# Substitutions in a minibinder against an acyl carrier protein

The starting design is a helical minibinder of 92 residues, modelled with its first and third helices lying against an acyl carrier protein from Paenibacillaceae.

Target sequence: MNRMEVLETLKTMIVENLEHTLPDEIHESDRIYEDLGIDSIMVLQLVVYMEEEFHVEVPEEDVDPAVFGTLGSLITFIEQLQAAQTA

Starting design: MSEAEREQFKKDLAEMSEAFRPIHDKIAASIAEGAKKASGFSDEELVEFYMNEAKELAKGVPVDSPRKARIHGLFLKFLKGEIGVLIRQARQ

A model of the two together, with the target as the first chain:
Amino acid sequence: MNRMEVLETLKTMIVENLEHTLPDEIHESDRIYEDLGIDSIMVLQLVVYMEEEFHVEVPEEDVDPAVFGTLGSLITFIEQLQAAQTA
Amino acid sequence: MSEAEREQFKKDLAEMSEAFRPIHDKIAASIAEGAKKASGFSDEELVEFYMNEAKELAKGVPVDSPRKARIHGLFLKFLKGEIGVLIRQARQ
Repeated sequence: MNRMEVLETLKTMIVENLEHTLPDEIHESDRIYEDLGIDSIMVLQLVVYMEEEFHVEVPEEDVDPAVFGTLGSLITFIEQLQAAQTA
Repeated sequence: MSEAEREQFKKDLAEMSEAFRPIHDKIAASIAEGAKKASGFSDEELVEFYMNEAKELAKGVPVDSPRKARIHGLFLKFLKGEIGVLIRQARQ
């Protein structure tokens, strides 16, 4: 998936799966906690849905919390996980 | 993952999230009230202090499967990131 497709998927997950309200216009520079009002429990829930939707595994021991600083860093993390898949 | 495993996973996540909510809220409130008063400590020292409290509170959350253990570990990791943000906001 390209970055815009990942972004739209994340937007859908946040709105529909977490039942959280987002601004109509969101950007990669938006900060997860400060700008979007998403807390650590919601991030936890989002990671779980990401594993399902993107068919990836998020390693507990390797997750750097800074990955969830912005939407852009989260998208990059998803892309890295997809690239690191072994079959 | 089968449909049944997926439904159990969602149920486990919801259960753990509900258990974590009062812990999160307590830590967040403590930071909002106390971080500015603790001006003699670095942000890193306060993160360690609040993380130790969070870990103690989280011991009360039942973990009866490998899935719940994973969710528990991820919660603490993400809470640590948020604690850092909350401390910086409280000290502005």

Binder helix 1 runs along the target helix bearing I41, L44 and V48, with salt bridges to target D39 and E52 at either end. Binder helix 3 also covers target L44, and extends from target E51 and the E60 loop to S40 and Y33. All structures and outcomes here come from a prediction model's assessment of the interface, with nothing measured in a laboratory.

## 1. G73->K

Binder G73, in helix 3, only grazes target E60. With lysine here, predicted binding is essentially unchanged. The new side chain rests against E60 without forming a salt bridge, and this contact apparently adds little. The starting design remains the baseline.

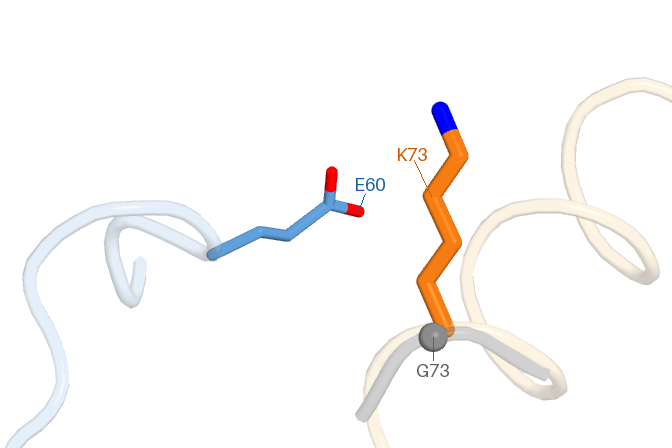
G73->K beside target E60, with the old residue in gray, the new one in orange and target residues in blue. Throughout, dashed lines are the polar contacts of just the one model drawn; a bond that most other predictions lack is treated as absent in the text.

## 2. F78->W

Binder F78, in helix 3, nestles among target S40, V43, L44, V47, V63 and F68, and its backbone hydrogen-bonds to target Y33. The mutant is predicted to bind more weakly and is set aside. Tryptophan loses target V47, V63 and the Y33 bond, suggesting that its double ring is too bulky for this largely hydrophobic pocket.

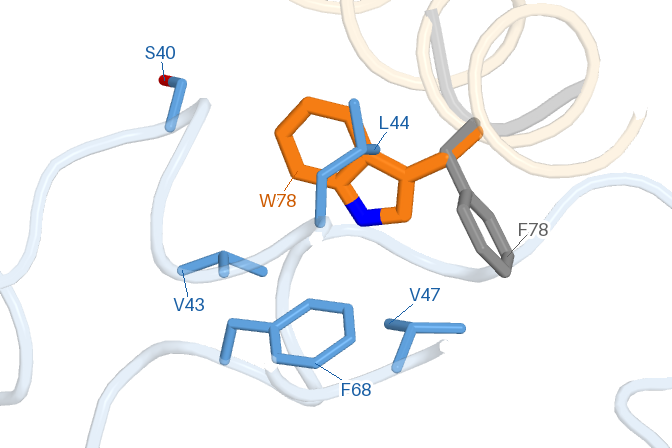
F78->W among target S40, V43, L44, V47 and F68, with the old binder superimposed on the new pose.

## 3. F75->R

Binder F75, in helix 3, lies against target I41. Substituting arginine causes a large predicted loss, so phenylalanine stays. Arginine reaches target I41 and L44 and hydrogen-bonds to the I41 backbone, but binder F20 loses its hold on both residues. Placing a charge on this hydrophobic patch probably costs more than the hydrogen bond repays.

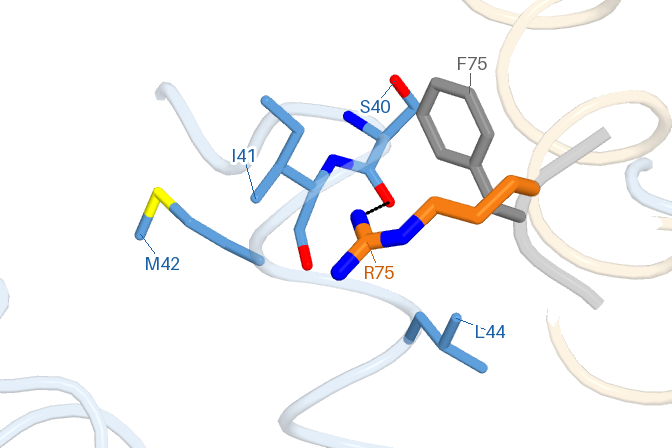
F75->R with target S40, I41, M42 and L44.

## 4. E82->W

Binder E82, in helix 3, touches target Y33, D39 and S40, hydrogen-bonding to both the side chain and backbone of S40. The modelled interface deteriorates with tryptophan, and the baseline stands. The ring contacts target Y33, S40 and F68, but the hydrogen bonds vanish and binder F20 leaves target I41 and L44. Aromatic packing seems a poor replacement for a polar link to S40.

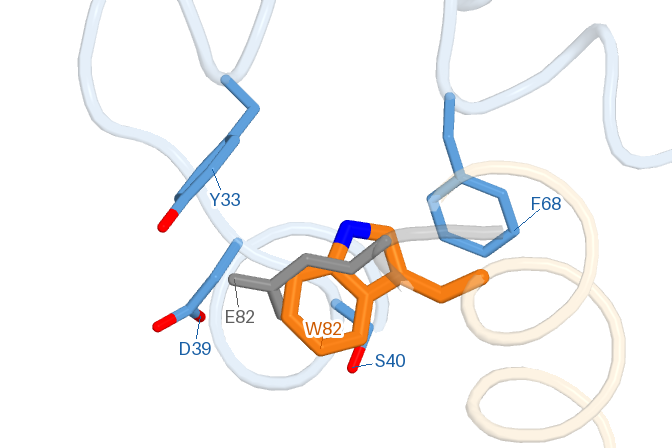
E82->W with target Y33, D39, S40 and F68.

## 5. R21->V and E82->H

Binder R21, in helix 1, forms a salt bridge with target D39 and leans on I41, while binder E82 bonds to target S40. Together the substitutions leave predicted binding about level, and neither is kept. Valine retains the I41 contact without the salt bridge, and histidine still hydrogen-bonds to the S40 backbone. That bond may matter more than the charge at position 82, though the paired changes could mask each other.

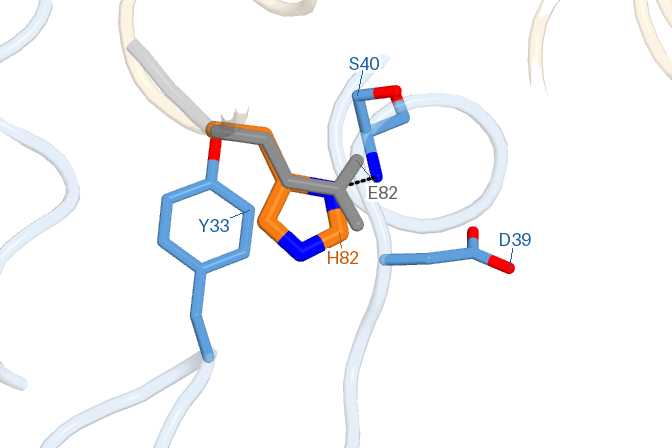
E82->H with target Y33, D39 and S40.

## 6. L79->N

Binder L79, in helix 3, makes only marginal contact with target S40. The mutant shows no clear predicted gain or loss, and leucine stays. Asparagine adds a hydrogen bond to S40, which may merely offset the bonds to water that both groups give up.

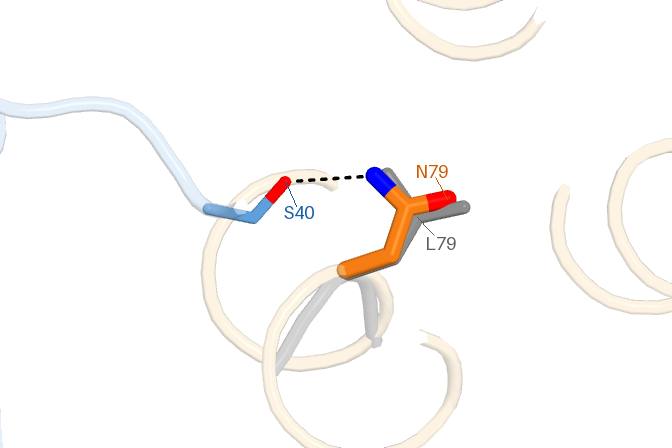
L79->N beside target S40.

## 7. K10->M and F78->W

Binder K10, in helix 1, has no consistent partner on the target, whereas binder F78 fills the pocket around target V43 and F68. The result is a predicted loss, and both substitutions are dropped. Methionine reaches target Y49. Tryptophan makes broad hydrophobic contact, now including target V58, but lacks the S40 contact and Y33 bond. Since F78->W alone is also unfavorable, it is the likelier cause.

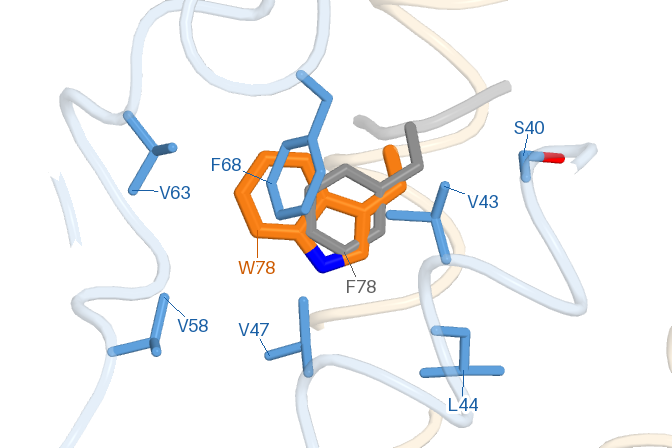
F78->W among target S40, V43, L44, V47, V58, V63 and F68.

## 8. R70->Y

Binder R70, in helix 3, makes a salt bridge with target E51 and a hydrogen bond to the target V58 backbone. This mutant is predicted to bind about as tightly as the baseline and is not adopted. Tyrosine trades both interactions for packing against target E60, so arginine's polar contacts appear replaceable.

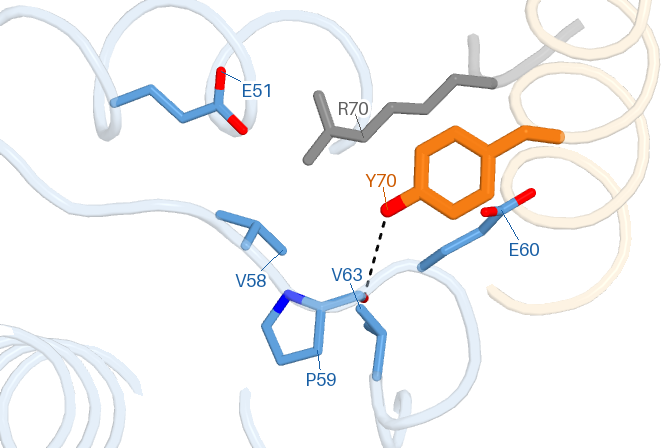
R70->Y with target E51, V58, P59, E60 and V63.

## 9. E82->F

Phenylalanine replaces binder E82, the hydrogen-bonding partner of target S40. Binding is predicted to weaken, so glutamate remains. The ring still touches target Y33, D39 and S40 but cannot supply those bonds, and binder F20 again loses target I41 and L44. Comparison with tryptophan and histidine suggests that this position benefits from bonding to the S40 backbone.

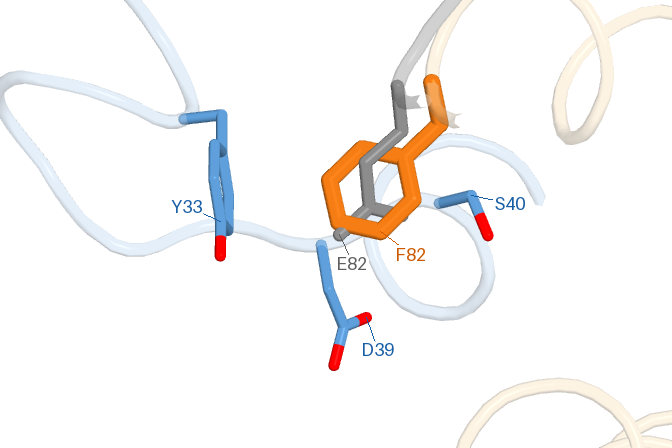
E82->F with target Y33, D39 and S40.

## 10. F20->M

Binder F20, in helix 1, covers target I41 and L44. With methionine the modelled interface holds roughly steady, and the baseline is retained. The new side chain only brushes those residues. Close packing here thus seems dispensable, and lost F20 contacts alone probably do not explain mutants 3, 4 and 9.

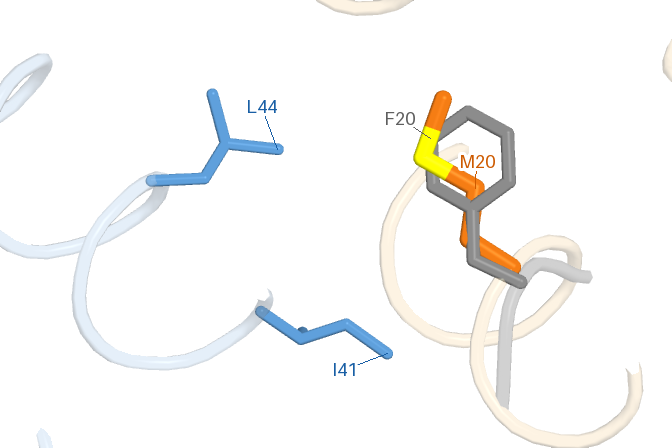
F20->M beside target I41 and L44.

## 11. L74->I

Binder L74, in helix 3, sits against target L44 and E60. Its isomer makes no appreciable difference to predicted binding and is not carried forward. Isoleucine keeps both partners and adds target V58, consistent with a site that accepts either branching pattern.

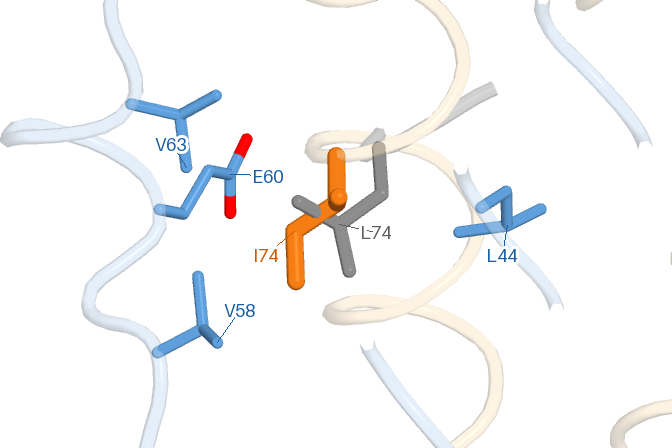
L74->I with target L44, V58, E60 and V63.

## 12. K10->F and K77->L

Binder K10 lacks a stable target contact, while binder K77, in helix 3, hydrogen-bonds to the backbone of target E60. The double mutant is predicted to bind more tightly and becomes the baseline. Phenylalanine lies across target V48, Y49 and E52, and leucine meets target V63, which binder F78 no longer touches. Both substitutions plausibly extend the hydrophobic interface, but their contributions cannot be separated.

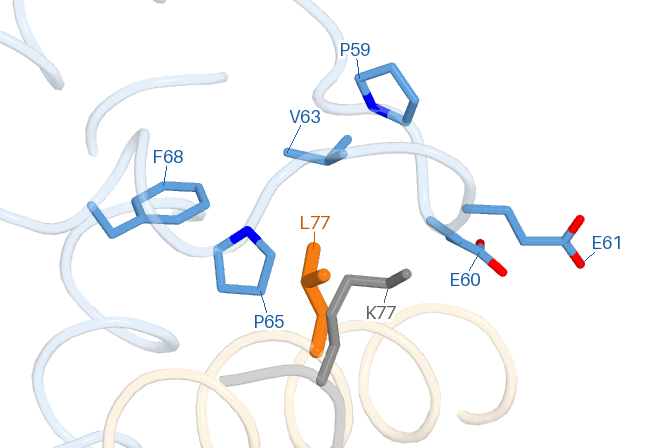
K77->L with target P59, E60, E61, V63, P65 and F68.

## 13. F75->W

In the new baseline, binder F75 still rests on target I41. The modelled interface improves with tryptophan, which is carried forward. Its larger ring spans target S40, I41 and L44, and it hydrogen-bonds to S40. Tryptophan probably suits this spot because, unlike arginine, it offers a hydrogen-bond donor on a broad, uncharged surface.

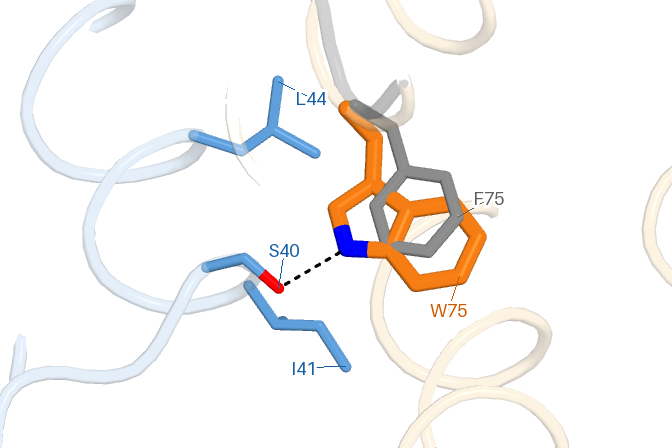
F75->W with target S40, I41 and L44.

## 14. M1->H and W75->N

Binder M1, in the terminal loop, scarcely reaches target E52, while binder W75 covers target S40, I41 and L44. This mutant is predicted to bind far more weakly and is discarded. Histidine remains just as peripheral, but asparagine keeps only target L44, which binder F20 and I71 both lose. Binder E82 also sits near the like charge of target D39. Removing the large ring is the probable cause, although neither substitution is tested alone.

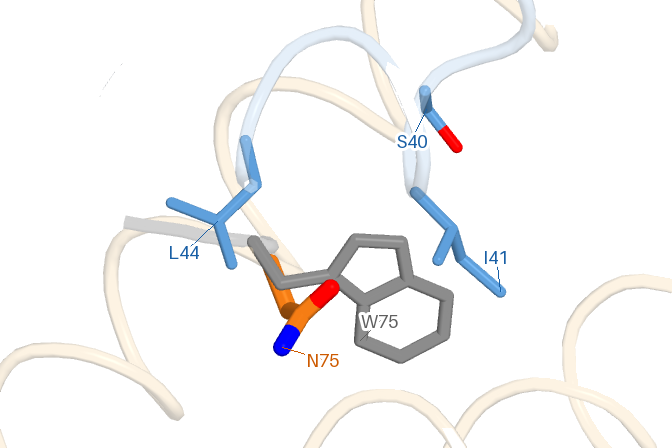
W75->N with target S40, I41 and L44.

## 15. V85->N

Binder V85, late in helix 3, contacts target Y33 and E34. Asparagine brings a predicted loss, so valine is retained. The polar side chain only skims E34, and neither it nor binder E82 packs against target Y33. That tyrosine ring likely prefers a nonpolar neighbor.

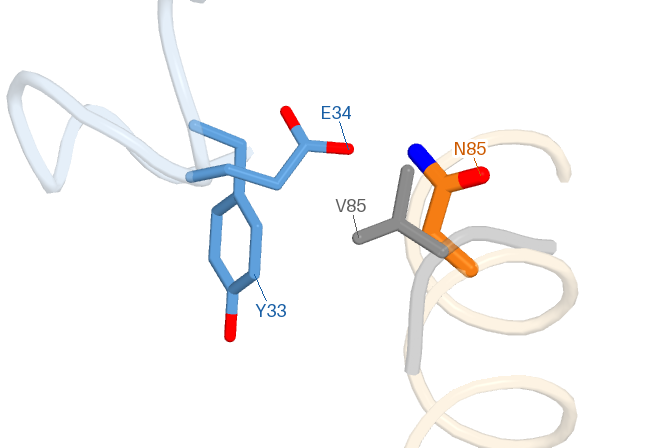
V85->N beside target Y33 and E34.

## 16. F78->I

Binder F78 now contacts target S40, V43, L44, V47 and F68, with its backbone bonded to target Y33. Isoleucine yields a predicted gain and is kept. It gives up V47 and the Y33 bond but holds the rest. Meanwhile, binder R70 gains a salt bridge with target E57, and binder L74 shifts from target L44 to V58. A smaller side chain may let helix 3 settle better against the target loop, which would also fit the losses with bulky tryptophan.

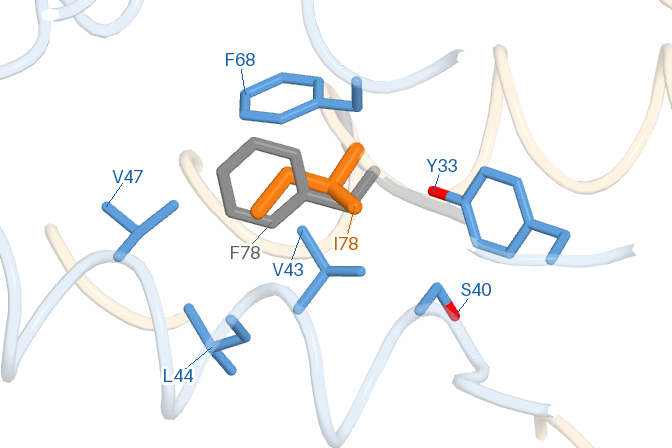
F78->I among target Y33, S40, V43, L44, V47 and F68.

## The final design and what the target favors

The best design is mutant 16, carrying K10->F, F75->W, K77->L and F78->I. It is predicted to bind far more tightly than the start, and its interface is modelled with confidence.

Final design: MSEAEREQFFKDLAEMSEAFRPIHDKIAASIAEGAKKASGFSDEELVEFYMNEAKELAKGVPVDSPRKARIHGLWLLILKGEIGVLIRQARQ

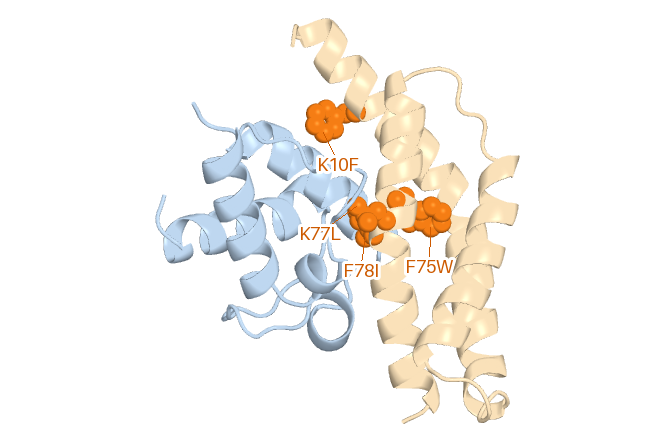
The final complex, with the target in pale blue, the binder in pale orange and side chains that differ from the start as orange spheres.

The predictions favor a hydrophobic center with side chains sized to each site. Binder position 75 does best with a large aromatic residue, especially tryptophan, covering target I41 and L44 and bonding to S40. Binder position 78 prefers the more compact isoleucine against target V43, L44 and F68.

Around this center, the predictions favor a residue at binder position 82 that hydrogen-bonds to the target S40 backbone, and nonpolar valine at 85 against target Y33. Binder F10 and L77 are favored as a pair, meeting target Y49 and V63 respectively. Binder positions 20, 70, 73, 74 and 79 tolerate the alternatives tried.

The choices predicted to weaken binding are a charged or small polar residue at binder position 75, tryptophan at 78, a large hydrophobic ring at 82 and asparagine at 85. An added contact alone does not ensure a predicted gain: the size and polarity of the side chain must also suit the surface it covers.